Researcher: The target is a bacterial DUF1064 domain-containing protein: MSKYFNVKTELHGVTFASQKEAGRYQELLWMQRAGFVRNIELQPRYDLVVNGKKCGFYKADFRYEDAKTGNAVVEDVKNENTRTAVFALKKKLVKALYDIDIVEVY

The starting nanobody, numbered sequentially along the chain, is: QVKLEESGGGLVQAGGSLRLSCAASERSLSNRIMAWFRQAPGAEREFVAVIGWYGQKTYYADSVKGRFTISRDNAKVTVYLQMNNLKREDTAVYFCAVLALSSVDYTPSSMEYWGQGTQVTVSS

Modeller: All structures and binding effects here are computed, not measured, and may be mistaken.

Researcher: The first candidate is I33V+Y54D. In the binder's CDR1, Ile33 rests against target Gln26, Glu27 and Trp30. In CDR2, Tyr54 touches target Arg24 and Val105, and its backbone hydrogen-bonds to Glu27.

Modeller: Predicted binding is much weaker, with no reliable placement on the target. Valine may underfill its space, or aspartate may sit badly near target Glu27. The pair doesn't separate these explanations.

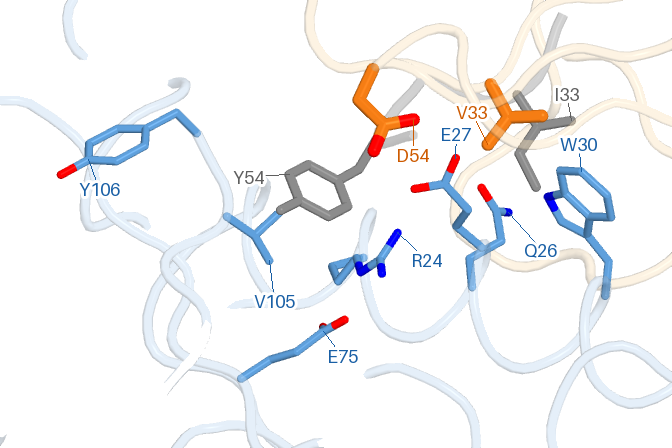
Y54D and I33V near target Arg24, Gln26, Glu27 and Trp30, with old side chains gray, new ones orange and target residues blue. Throughout, dashed lines are the polar contacts of just the one model drawn; the description keeps to bonds found in a majority of the models.

Researcher: What about Y54F+K57T? Tyr54 loses its hydroxyl, and Lys57, also in CDR2, currently lies against target Trp30 and Met31.

Modeller: That ranks far lower, again without a convincing complex. Threonine may lack the reach of lysine's long carbon chain, though the missing hydroxyl could also matter.

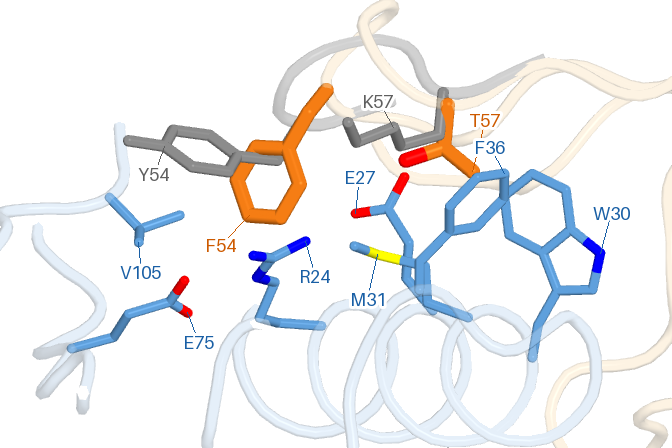
Y54F and K57T, laid onto the earlier design's pose, near target Arg24, Glu27, Trp30 and Met31.

Researcher: K57W+T58L replaces that same lysine and its neighbour Thr58, which only grazes target Trp30.

Modeller: These swaps are expected to hurt badly, and the binding mode is uncertain. A rigid indole might not fit where a flexible lysine does, but leucine could share the blame.

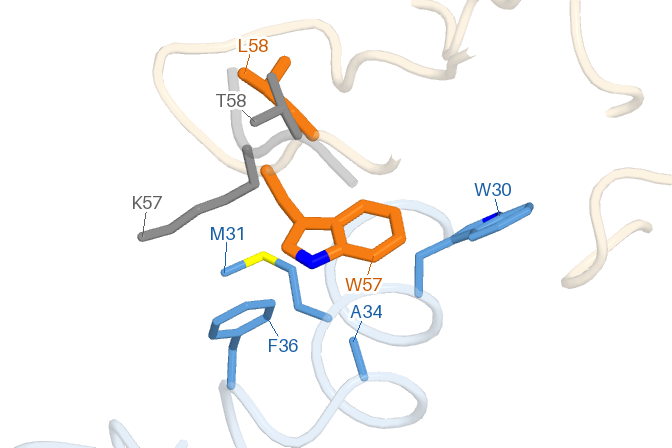
K57W and T58L near target Trp30, Met31, Ala34 and Phe36.

Researcher: And W53Y+D105N? In CDR2, Trp53 touches target Lys20, Gly23, Arg24, Glu27 and Val105, with hydrogen bonds to Gly23 and Glu27. In CDR3, Asp105 forms a salt bridge with target Arg33.

Modeller: The pair is predicted to be strongly deleterious, and no dependable pose emerges. Shrinking a well-surrounded ring and removing a paired charge are both plausible costs.

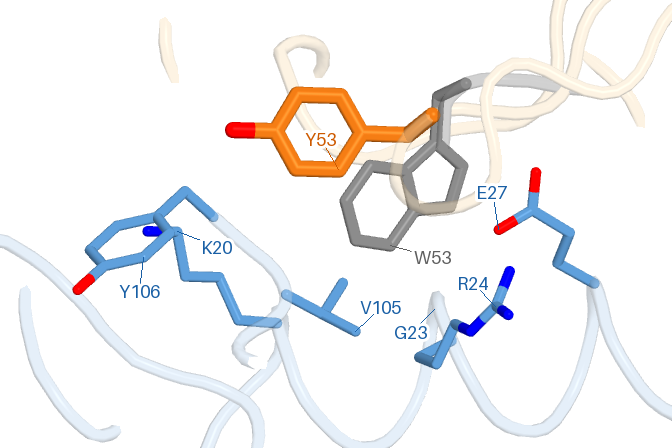
W53Y near target Lys20, Gly23, Arg24, Glu27 and Val105.

Researcher: S28N changes a CDR1 serine that has no consistent contact with the target.

Modeller: It is predicted to be neutral. Asparagine just brushes target Gln19, probably too lightly to matter, so the starting sequence remains the working design.

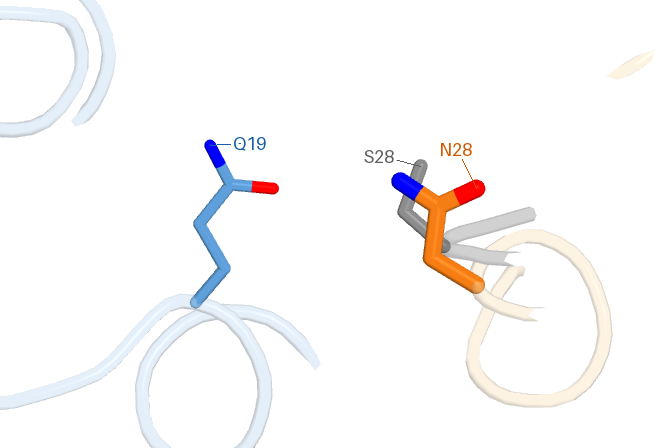
S28N beside target Gln19.

Researcher: How does Y54M fare alone, replacing the ring that lies on target Arg24 and Val105?

Modeller: It ranks far lower, with no trustworthy docking arrangement. Methionine is hydrophobic but flexible, and apparently cannot stand in for the flat ring here.

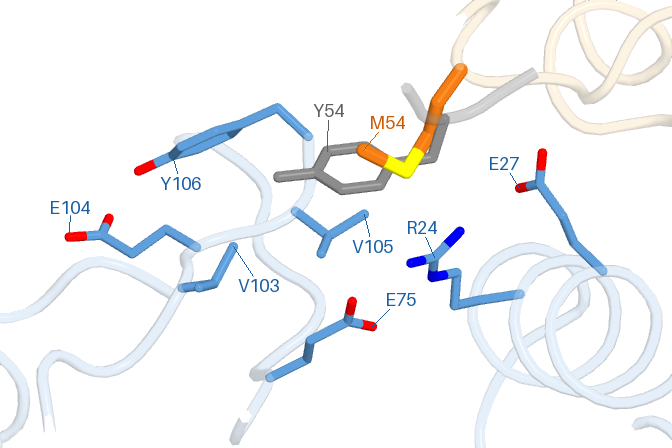
Y54M near target Arg24, Glu27 and Val105.

Researcher: N31F alters a CDR1 asparagine that touches target Lys20.

Modeller: This swap is predicted to improve binding, and it enters the working design. Phe31 keeps the Lys20 contact and reaches target Tyr4, while binder Leu101 gains contact with target Gln26. The ring probably covers more nonpolar surface, including the lysine's carbon chain.

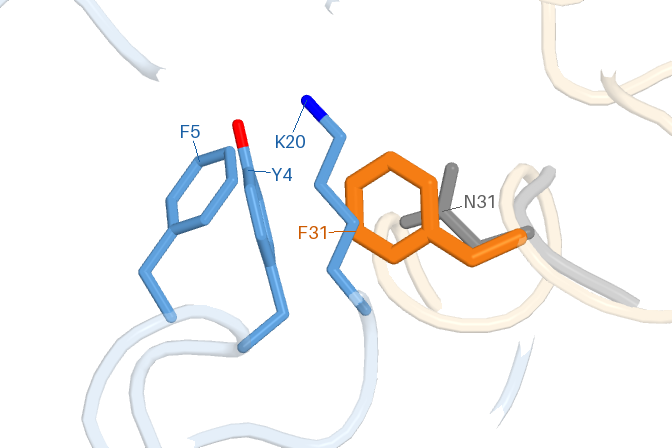
N31F near target Tyr4, Phe5 and Lys20.

Researcher: Y54G+Y106F removes the side chain lying on target Arg24 and Val105. It also changes the binder's Tyr106, in CDR3, which both leans on and hydrogen-bonds to target Trp30.

Modeller: Predicted binding is far weaker, although binder Ser28 now meets target Tyr4. Gly54 hardly reaches target Glu27 and loses the backbone hydrogen bond. Phe106 still touches Trp30, but without a hydrogen bond. A looser loop or the lost bonds could explain the drop.

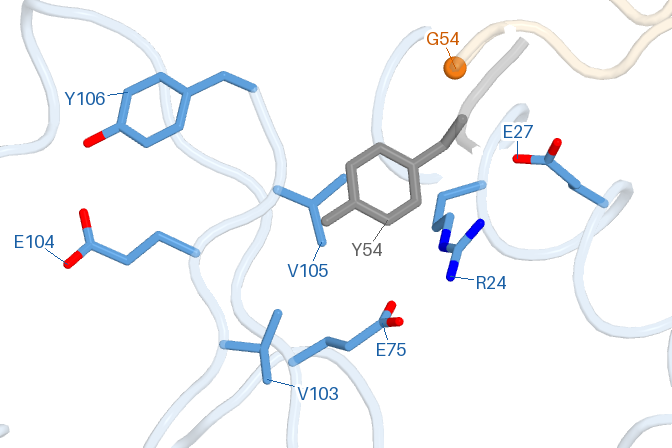
Y54G near target Arg24, Glu27 and Val105.

Researcher: What of F31V+R32H? Phe31 contacts target Tyr4 and Lys20, while its CDR1 neighbour Arg32 skims target Gln26.

Modeller: They are expected to hurt severely, leaving the binder's position unresolved. Valine may cover too little surface, and histidine could disturb the loop.

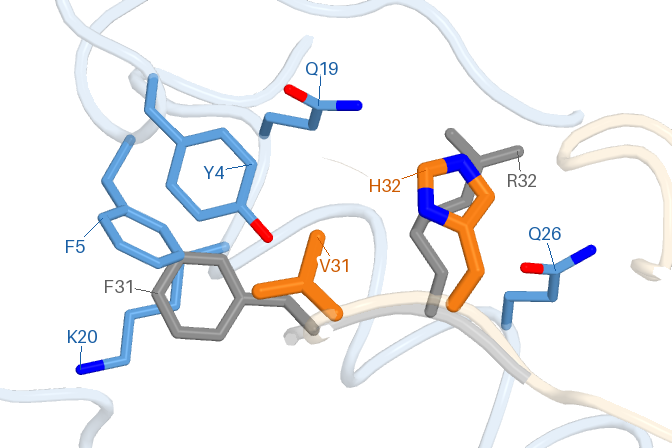
F31V and R32H near target Tyr4, Phe5, Lys20 and Gln26.

Researcher: F31L+V104A replaces that ring again and trims CDR3's Val104, which sits against target Leu29 and Trp30.

Modeller: This candidate ranks much lower and has no credible pose. Both swaps remove hydrophobic surface, which may be the cost.

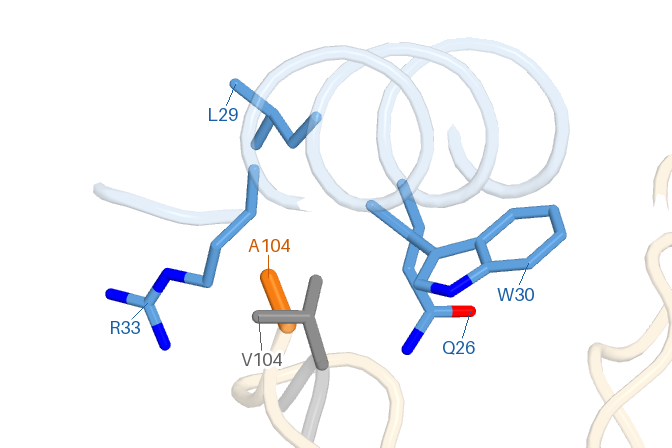
V104A near target Gln26, Leu29, Trp30 and Arg33.

Researcher: Next is Y54A+G55D. Tyr54 still has its contacts with target Arg24, Glu27 and Val105, and Gly55 has no stable ones.

Modeller: Predicted binding is stronger, so both swaps join the working design. Ala54 gives up Val105 but keeps Arg24 and the backbone bond to Glu27. Asp55 forms a salt bridge with target Arg24, touches Met31 and adds another backbone bond to Glu27, despite the nearby like charge. These gains may outweigh the lost ring, though neither swap appears alone.

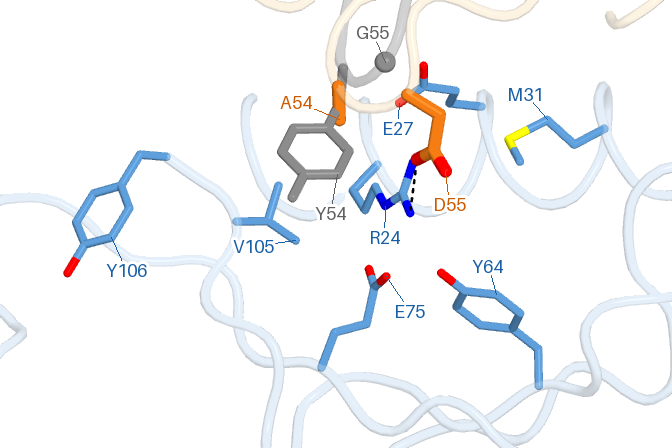
Y54A and G55D near target Arg24, Glu27, Met31 and Val105.

Researcher: And F31L+I51V? In the working design, Phe31 rests on target Lys20, and CDR2's Ile51 makes only glancing contact with target Trp30.

Modeller: The pair is predicted to impair binding. Both new residues keep the same partners, so the contacts don't explain it. Leucine may cover the lysine less well, or valine may support CDR2 less firmly.

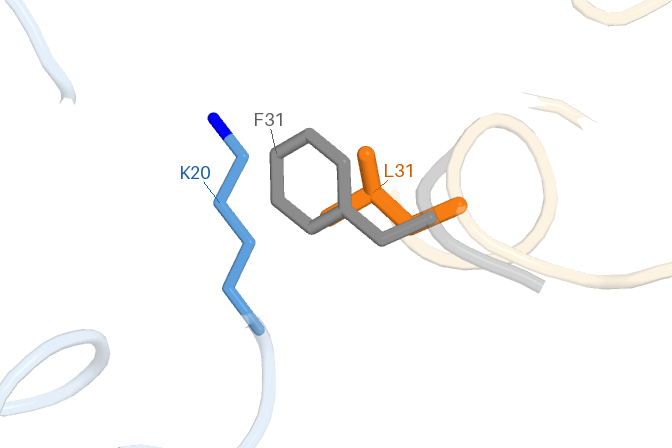
F31L beside target Lys20.

Researcher: A54V+Y59F enlarges the alanine beside target Arg24 and Glu27, and takes the hydroxyl off CDR2's Tyr59, which scarcely touches target Trp30.

Modeller: It ranks about the same, so the working design stands. Val54 keeps alanine's contacts, and Phe59 settles against target Trp30, Ala34 and Phe36. However, binder Trp53 loses its hydrogen bond to target Gly23 and its packing on Glu27, perhaps cancelling the gain.

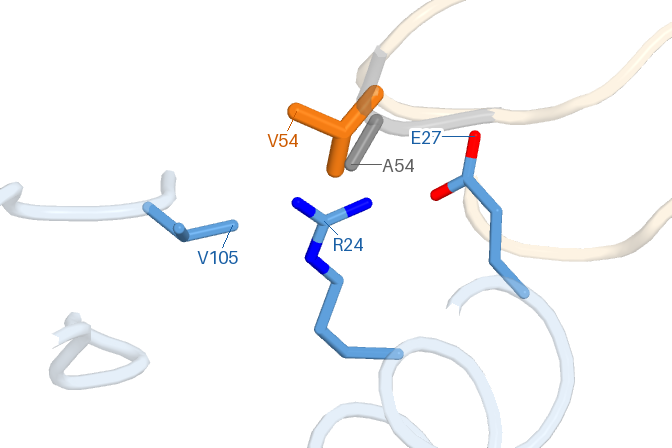
A54V near target Arg24, Glu27 and Val105.

Researcher: F31N+K57R restores asparagine beside target Lys20 and replaces Lys57, which now spans target Trp30, Met31 and Phe36.

Modeller: That is predicted to be deleterious. Asn31 still touches Lys20, but Arg57 loses Trp30. Binder Asp55 loses its contact with target Met31 and its backbone bond to Glu27, while binder Leu101 trades target Gln26 for Leu11. Undoing N31F probably contributes, so arginine's own effect is unclear.

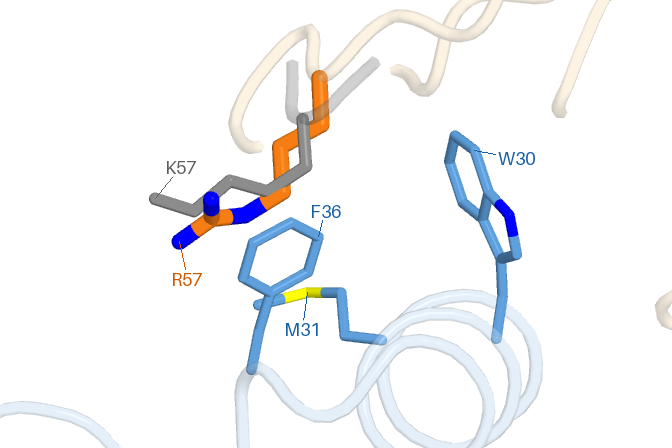
K57R near target Trp30, Met31 and Phe36.

Researcher: How about I33L+Y59L? Ile33 meets target Gln26, Glu27 and Trp30, and Tyr59 only just reaches Trp30.

Modeller: Together they are expected to help, and both are carried into the working design. Leu33 keeps the same partners, and Leu59 nestles against target Trp30 and Phe36, though binder Val104 loses a contact with target Arg33. Leucine plausibly suits that aromatic patch, but either swap could supply the gain.

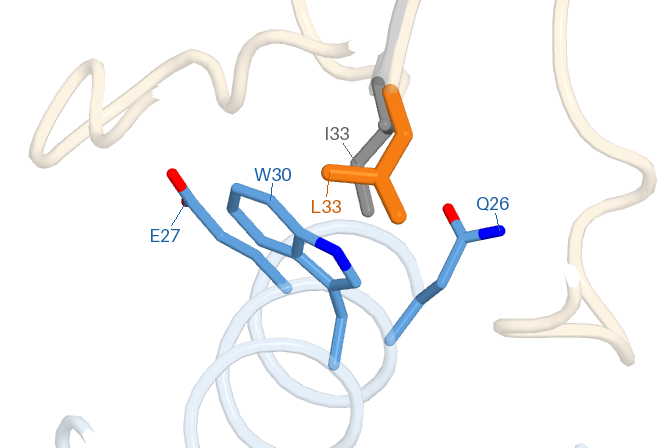
I33L near target Gln26, Glu27 and Trp30.

Researcher: L33P+L59Y changes both of those leucines, with their contacts on target Gln26, Glu27, Trp30 and Phe36.

Modeller: Predicted binding is much weaker. Pro33 retains only Gln26, and Tyr59 makes no lasting contact. Binder Asp55 no longer sits close to the like charge of target Glu27, but that relief probably cannot offset losing two contacts with Trp30.

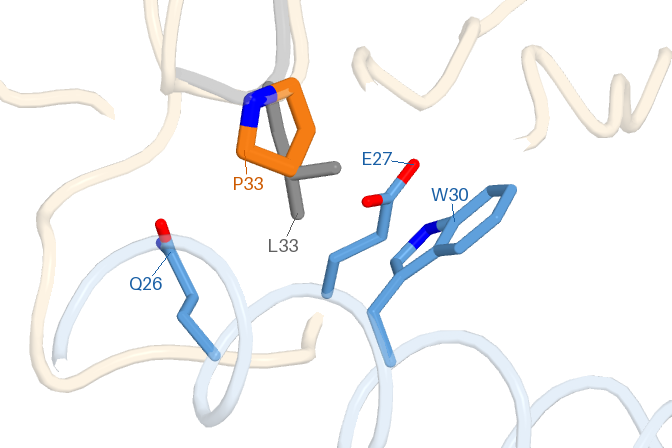
L33P near target Gln26, Glu27 and Trp30.

Researcher: What does A54P do? Ala54 touches target Arg24, and its backbone hydrogen-bonds to target Glu27.

Modeller: It is predicted to impair binding sharply. Pro54 touches target Arg24 and Val105, but the hydrogen bond disappears, as fits a residue with no backbone NH. Binder Trp53 also loses its hold on target Gly23 and Arg24, suggesting a distorted loop.

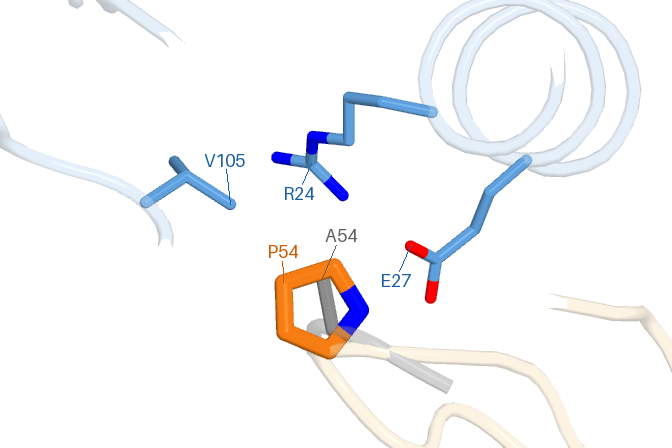
A54P near target Arg24, Glu27 and Val105.

Researcher: L33Y+S102G puts a ring where Leu33 meets target Gln26, Glu27 and Trp30. It also changes CDR3's Ser102, which has a backbone hydrogen bond with target His12.

Modeller: The candidate ranks far lower, and its placement is unreliable. Tyrosine may crowd the target's helix, or glycine may make CDR3 too flexible.

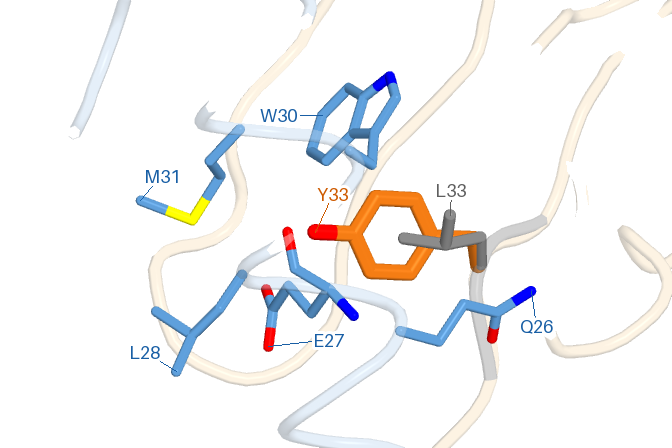
L33Y, laid onto the earlier design's pose, near target Gln26, Glu27 and Trp30.

Researcher: And K57F+A100F? Lys57 lies across target Trp30, Met31 and Phe36, and CDR3's Ala100 has a backbone hydrogen bond with target Gln26.

Modeller: These swaps are expected to hurt. Phe100 keeps its bond, while Phe57 trades Phe36 for target Glu27. Binder Leu99 and Ser103 gain contacts with target Trp30, but Val50 and Leu59 lose theirs, and Leu59 also leaves Phe36. Binder Asp55 ends up near the like charge of target Glu75. The added bulk seems to displace useful packing.

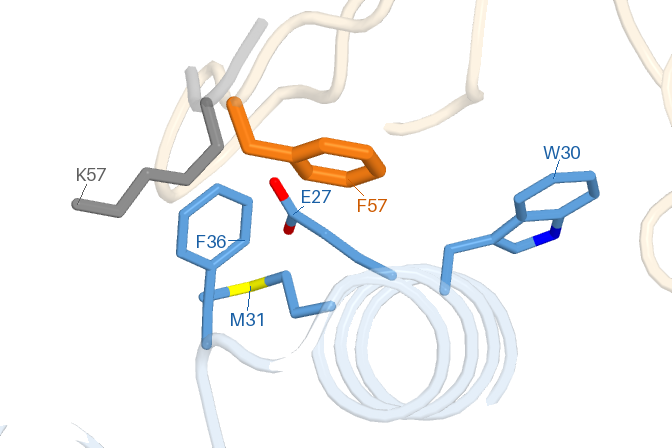
K57F near target Glu27, Trp30, Met31 and Phe36.

Researcher: Which design is best overall?

Modeller: The one carrying N31F+I33L+Y54A+G55D+Y59L, which ranks far higher than the start and has a confidently predicted interface: QVKLEESGGGLVQAGGSLRLSCAASERSLSFRLMAWFRQAPGAEREFVAVIGWADQKTLYADSVKGRFTISRDNAKVTVYLQMNNLKREDTAVYFCAVLALSSVDYTPSSMEYWGQGTQVTVSS

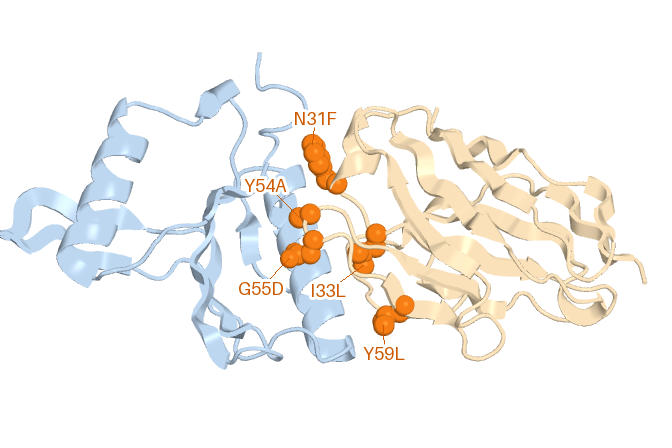
The final complex, with the target pale blue, the binder pale orange and the side chains that differ from the start as orange spheres.

Researcher: So what does this target want from a binder?

Modeller: The predictions favor hydrophobic coverage of its helical face, especially Trp30, which is surrounded by binder Leu33, Val50, Lys57, Leu59, Val104 and Tyr106. They favor an aromatic ring at binder position 31, against target Lys20 and, in this design, Phe5. Binder Trp53 lies across the stretch from target Lys20 to Glu27.

Polar contacts complete the fit. Binder Asp55 and Asp105 pair with target Arg24 and Arg33. Backbone hydrogen bonds link binder positions 53 to 55 with target Glu27, and CDR3 with target Gln26 and His12. Alongside Asp55, position 54 can be alanine and appears to tolerate valine.

The clearest things to avoid are proline at binder position 54 and, in the starting context, methionine there. Candidates that shrink Phe31, Trp53 or Val104, replace Lys57, or put proline or tyrosine at 33 also rank lower, but each includes a second swap, so those warnings are less certain.